# Changing a nanobody against a CBS domain-containing protein

The target was a CBS domain-containing protein: MTPVLTQHPAKAHAPHIRDDMTVEVALSLMAGARVDHLVLCDGDDQSTGVITLARLTVLRDAPTYTDRVRLRDVPVG

The starting nanobody, numbered sequentially rather than by an antibody scheme: QVQLQESGGGLVQAGGSLRLSCVASGRTDSLNPLVWFRQAPGKERKFVAAIGRSEAYYAESVKGRFTISRDNAKNTVHLQMNSLKPEDTAVYYCHSIDRDNRQQYWGKGTQVTVSS

Computed backbone of the complex, before any changes:
């Protein structure tokens, strides 16, 4: 069964993720929770932005990507 | 080609503890990362905890009470759940995704019921 990834009006309920977690963890979390974004937090639990499925999918397909890339290391675009 | 099986659920009184296990069959390196979710009746499935290579991340509602860990020798991830509350009552699922083909794998779930 293929999960349906739809834009839900639940942006206020998007899961948070710490920026020291890897892109792979973020992708797994988004896939399982059926969300297309996460709220990115620093070590003080301050929201520093939003990370999207679209952006991480592009990054994952880049030739330099490895499963050790952390969210804090994602280039600012 | 990866199969996940949860175990360790049951009925426990508030304040008690349970230890869940997720055992993978097939390729062992496809358990990085592994994520636990839970779903209470009539509610959306919610993130609980995730484990990557050496790092772990927890939902705020379980932080300090739950601990996720990996036993690579047994191809197993554990979720130690302490100080359980009635709000933790749910079916708990483990989830992984194959890095190469992005196939998602889900276990069948294990019921956790916390009575007051």
């Amino acid at each position: 069964m293929t999960p349906v990834l739809t834009q839900h009006p639940a942006k206020a309920h998007a899961p948070h993720i710490r920026d020291d977690m890897t892109v792979e963890v973020a992708l797994s979390l988004m896939a399982g929770a059926r969300v297309d974004h996460l709220v990115l937090c620093d070590g003080d639990d301050q929201s520093t932005g939003v990370i999207t499925l679209a952006r991480l999918t592009v990054l994952r397909d880049a030739p330099t990507y490895t499963d050790r890339v952390r969210l804090r290391d994602v280039p600012v675009g | 080609q990866v199969q996940l099986q949860e175990s360790g659920g049951g009925l426990v009184q508030a304040g008690g503890s349970l230890r869940l296990s997720c055992v993978a069959s097939g390729r062992t390196d496809s358990l990085n990362p592994l994520v636990w979710f839970r779903q209470a009746p009539g509610k959306e499935r919610k993130f609980v905890a995730a484990i990557g290579r050496s790092e772990a991340y927890y939902a705020e509602s379980v932080k300090g009470r739950f601990t996720i860990s990996r036993d690579n020798a047994k191809n197993t991830v554990h979720l130690q759940m302490n100080s359980l509350k009635p709000e933790d009552t749910a079916v708990y699922y483990c989830h992984s995704i194959d890095r190469d083909n992005r196939q998602q794998y889900w276990g069948k779930g294990t019921q956790v019921t916390v009575s007051s």

All structures and binding effects here were predicted by computer, not measured in a laboratory.

## V35S

The binder's Val35, in CDR1, rested against target Ser28. Relative to the starting design, V35S made the nanobody a much poorer predicted binder.

Serine hydrogen-bonded to Ser28, but other contacts disappeared, including binder Arg102's salt bridge to target Glu24. The new bond probably could not replace valine's nonpolar packing.

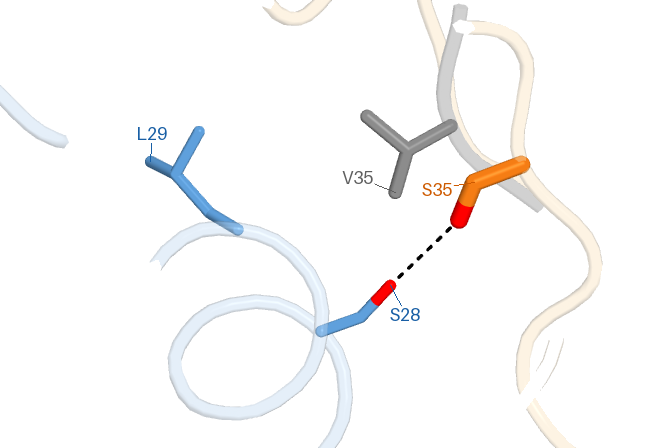
V35S, with the old side chain gray, the new one orange, and target Ser28 and Leu29 blue. These views use one predicted model apiece and draw its polar contacts as dashes; the description keeps to bonds found in a majority of the models.

## E55P

In CDR2, the binder's Glu55 lay against target Met21 and Thr22. With E55P, predicted affinity declined steeply.

Proline made no steady target contact, and packing shifted elsewhere. Its rigid ring may have distorted the loop while removing glutamate's reach.

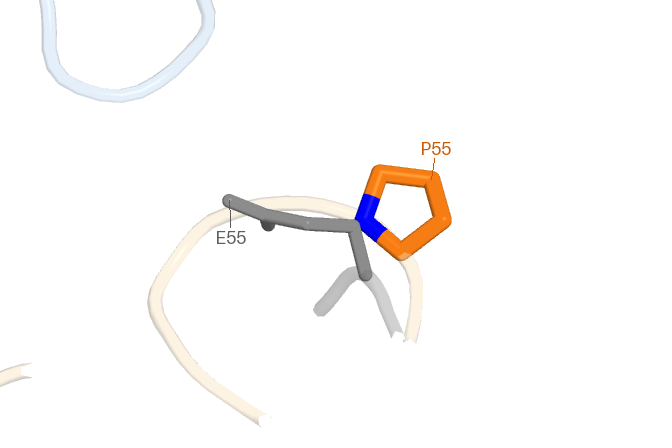
E55P, with the old binder laid onto the new pose and no target residue near enough to draw.

## A56T

The binder's Ala56 only grazed target Met21. The A56T variant was predicted to bind better and became the incumbent, the design on which further changes were made.

Threonine also only grazed Met21, while binder Arg99 gained a backbone hydrogen bond to target Arg60. Local contacts did not explain the gain, which may have been indirect.

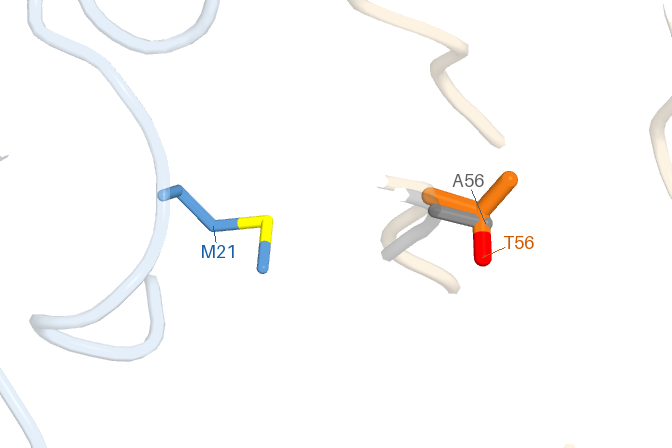
A56T beside target Met21.

## E55Y

The binder's Glu55 now touched target Met21, Thr22 and Val25, hydrogen-bonding to Thr22's side chain and backbone. The modelled affinity conferred by E55Y trailed the incumbent's by a wide margin.

The variant could not be placed reliably on the target. As with proline, losing glutamate's fit around Thr22 was a plausible cause.

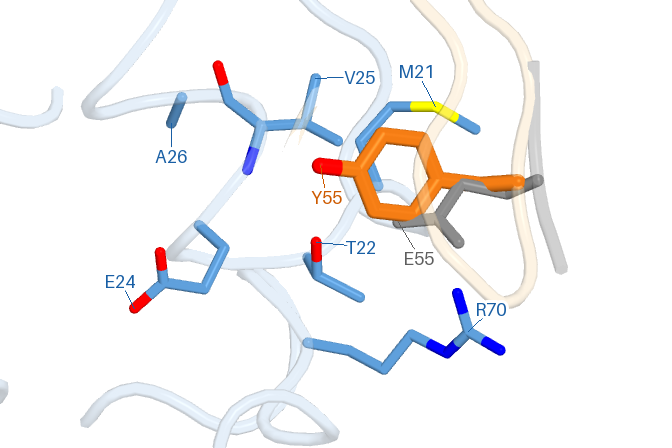
E55Y laid onto the earlier pose, near target Met21, Thr22 and Val25.

## Y57L

The binder's Tyr57 contacted target His16, Ile17, Arg18 and Met21, hydrogen-bonding to the backbone of the first two. Y57L made the nanobody a better predicted binder and was carried forward.

Leucine gave up both hydrogen bonds but still met Ile17, Arg18 and Met21. A compact hydrophobic fit apparently mattered more than those bonds, whose formation costs polar groups their contact with water.

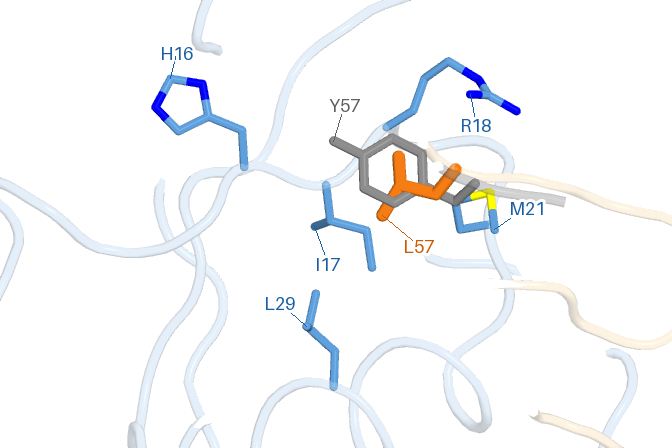
Y57L among target His16, Ile17, Arg18 and Met21.

## P33Y

The binder's Pro33, in CDR1, sat against Glu24, Val25 and Ser28 on a target helix. P33Y brought a sharp decline in computed affinity.

No dependable binding arrangement emerged. Tyrosine was probably too bulky here, and proline's rigidity may also have supported the loop.

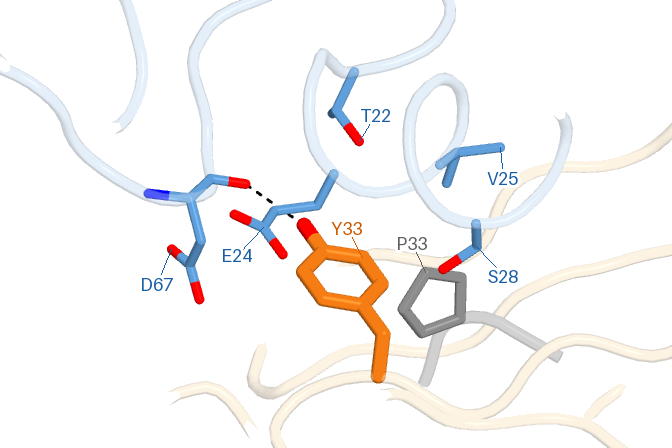
P33Y beside target Glu24, Val25 and Ser28.

## L57R

The binder's Leu57 nestled against target Ile17, Arg18 and Met21. The L57R variant was predicted to bind far worse.

Its position on the target was uncertain. Unlike leucine or tyrosine, arginine would bring a positive charge to a largely nonpolar patch beside Arg18, a likely mismatch.

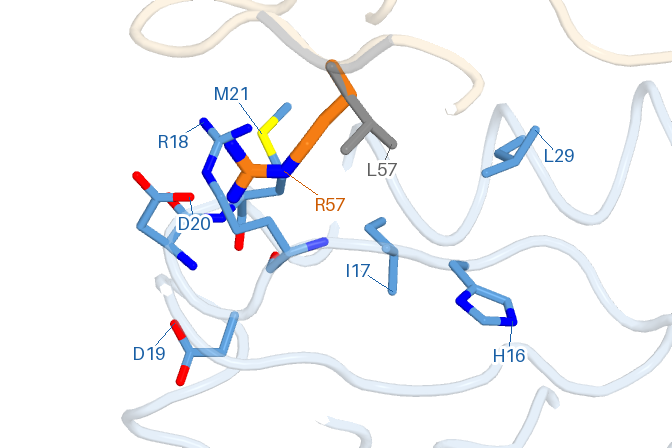
L57R laid onto the earlier pose, near target Ile17, Arg18 and Met21.

## R99N

In CDR3, the binder's Arg99 leaned on target Glu24 and Asp67. The expected affinity with R99N trailed the incumbent's.

Asparagine merely brushed Glu24, suggesting that this short, polar side chain offered too little packing surface.

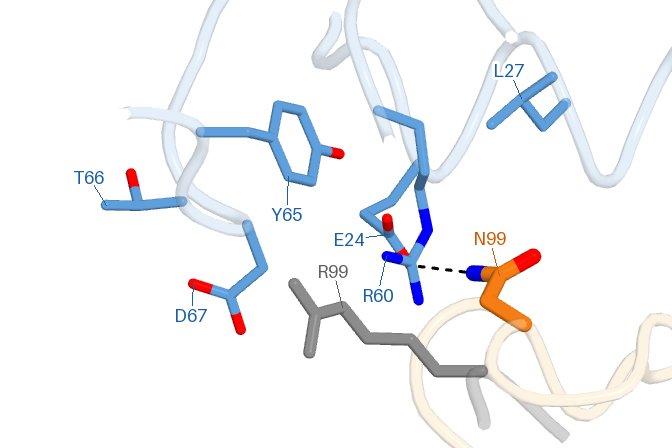
R99N with target Glu24, Arg60 and Asp67.

## I97Y

The binder's Ile97, also in CDR3, contacted target Ser28. I97Y left the nanobody a roughly equivalent predicted binder, and isoleucine stayed.

Tyrosine reached both Ser28 and target Ala31, but binder Arg102 lost its salt bridge to target Glu24. Gains and losses across the interface may have cancelled.

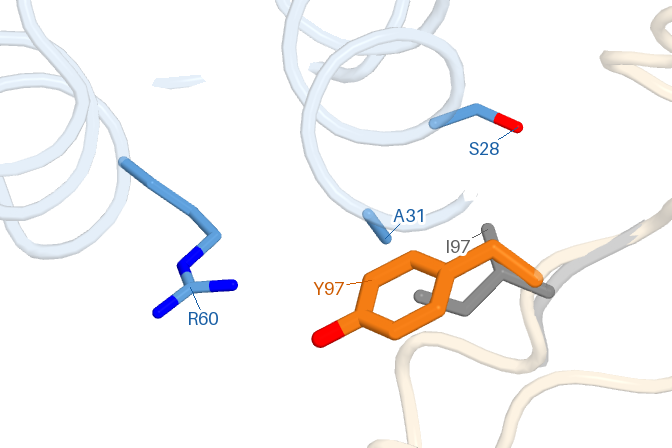
I97Y with target Ser28, Ala31 and Arg60.

## R99L

The binder's Arg99 still lay against target Glu24 and Asp67. R99L improved predicted affinity, and this variant became the incumbent.

Leucine packed against target Glu24, Leu27 and Arg60. Binder Asp100 gained a salt bridge to Arg60, while binder Arg102 lost both its Glu24 bridge and its proximity to Arg60. Nonpolar packing and less crowding of positive charges probably helped.

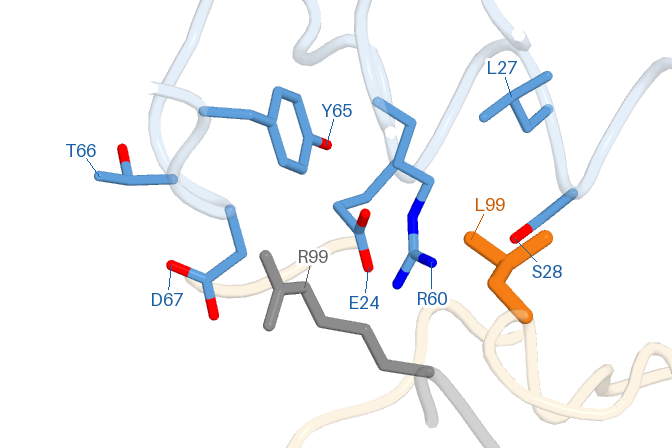
R99L among target Glu24, Leu27, Arg60 and Asp67.

## A50Y

The binder's Ala50, in CDR2, scarcely reached target Val25. The A50Y variant was predicted to bind much worse.

Tyrosine touched target Ile17, Met21 and Leu29 and hydrogen-bonded to Arg18's backbone, but the nanobody sat differently. The large ring probably forced it out of a more favorable position.

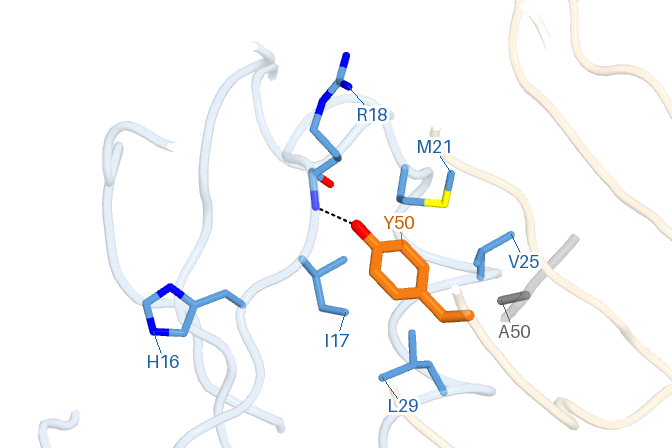
A50Y with target Ile17, Arg18, Met21, Val25 and Leu29.

## I97G

The binder's Ile97 rested on target Ser28. The computed affinity with I97G fell far short of the incumbent's.

Glycine hardly touched Ser28. Binder Leu99 also lost target Leu27, and binder Asp100 lost its salt bridge. Since tyrosine was tolerated, a substantial side chain here may brace CDR3.

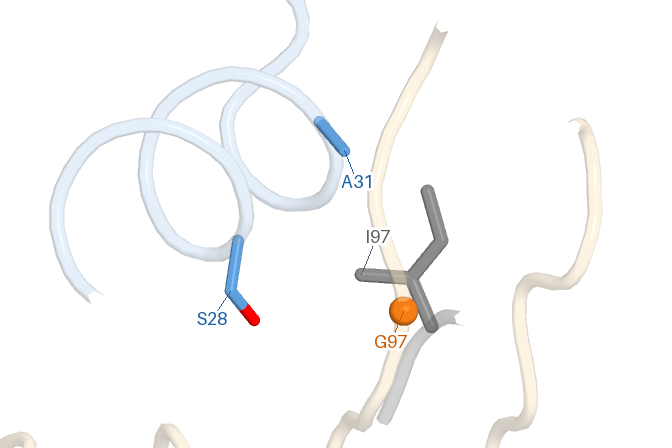
I97G beside target Ser28 and Ala31.

## T56F

By now the binder's Thr56 made a backbone hydrogen bond to target Arg18. T56F yielded an about equally good predicted binder, so threonine remained.

Phenylalanine kept that bond, and binder Glu55 regained one to target Thr22's backbone. A contact made through the main chain could explain why such different side chains served equally.

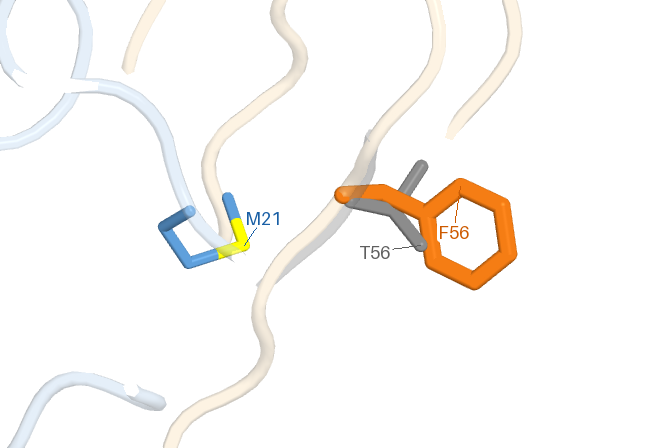
T56F beside target Met21.

## R53N

The binder's Arg53, in CDR2, formed a salt bridge with target Asp67, close to target Arg68. With R53N, predicted affinity dropped sharply.

The variant had no clearly defined placement. Short, neutral asparagine cannot make that bridge, which apparently outweighed any repulsion from Arg68.

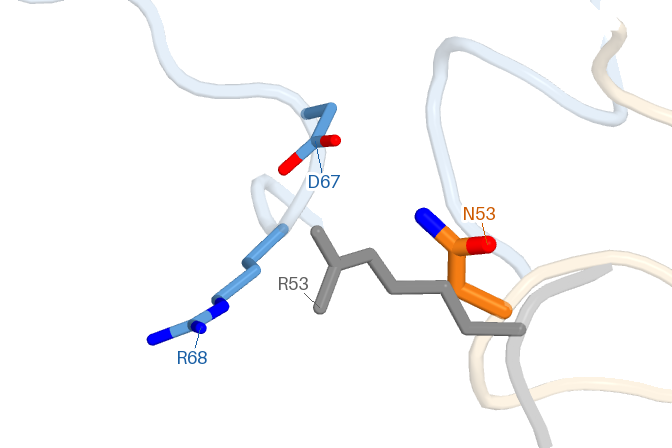
R53N laid onto the earlier pose, near target Asp67 and Arg68.

## L99Y

The binder's Leu99 touched target Glu24, Leu27 and Arg60. The L99Y variant was expected to bind far worse.

Tyrosine kept Leu27 and Arg60 but lost Glu24. Its flat ring may have fitted poorly, though the contacts alone did not explain so large a decline.

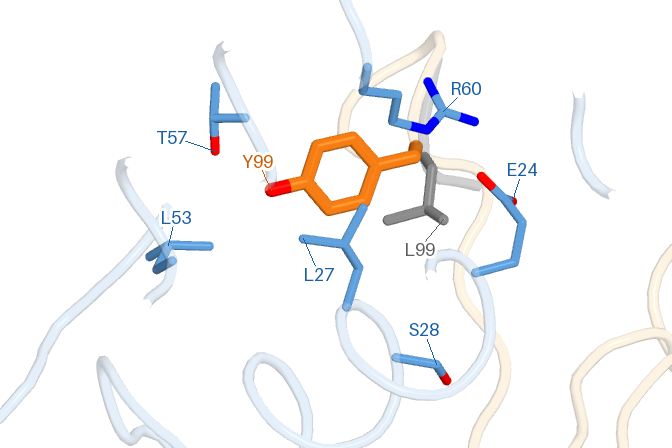
L99Y among target Glu24, Leu27 and Arg60.

## R102F

The binder's Arg102, in CDR3, now only skimmed target Thr57. The modelled affinity conferred by R102F trailed the incumbent's.

Phenylalanine made glancing contact with target Arg60, and binder Arg53 gained a salt bridge to target Glu24. However, binder His95 and Leu99 lost their packing against target Ala31 and Arg60, respectively, which may have cost more.

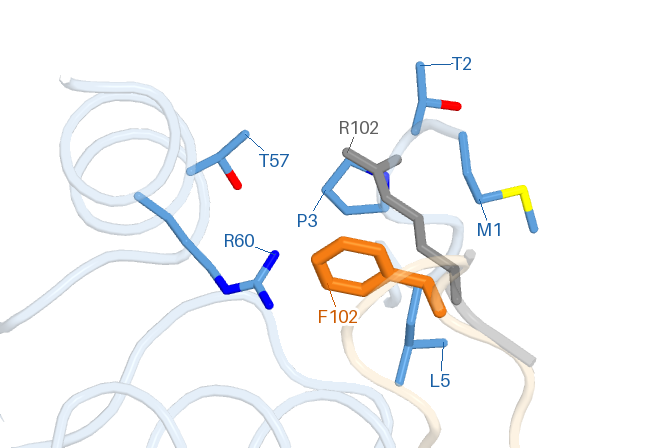
R102F with target Thr57 and Arg60.

## A56T, Y57L and R99L together

The best design carried these three changes and was predicted to bind far better than the start, with a confidently modelled interface.

Its sequence: QVQLQESGGGLVQAGGSLRLSCVASGRTDSLNPLVWFRQAPGKERKFVAAIGRSETLYAESVKGRFTISRDNAKNTVHLQMNSLKPEDTAVYYCHSIDLDNRQQYWGKGTQVTVSS

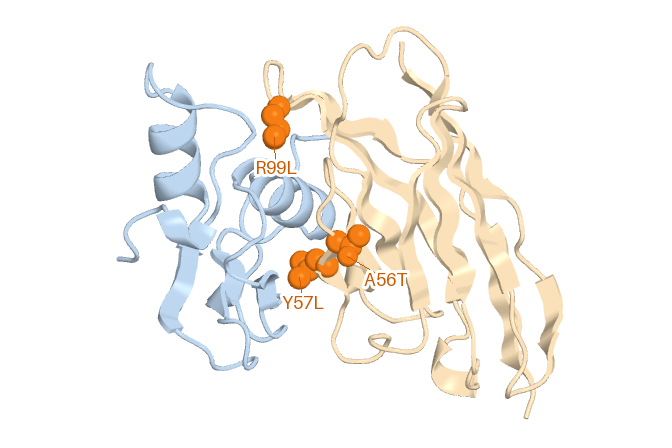
The final complex, with the target pale blue, the binder pale orange, and the side chains from A56T, Y57L and R99L as orange spheres.

## What this target wants

The predictions favored medium-sized hydrophobic side chains at two binder positions: Leu57 against target Ile17 and Met21, and Leu99 against target Glu24, Leu27 and Arg60. Around target Ser28, they favored the binder's compact Pro33, nonpolar Val35, and isoleucine or tyrosine at 97. Binder Phe37, Phe47 and Trp106 covered the target's Leu29 to Ala33 stretch, though none was varied.

They also favored polar residues with specific partners: binder Arg53 with target Asp67, and binder Glu55 with target Thr22. Binder Asp100 paired with target Arg60 but was never tested alone. Binder position 56 accepted threonine or phenylalanine.

In the binder, the predictions argued against tyrosine at 33, 50, 55 or 99, phenylalanine at 102, positive charge at 57, proline at 55, glycine at 97, and short polar side chains at 35, 53 or 99.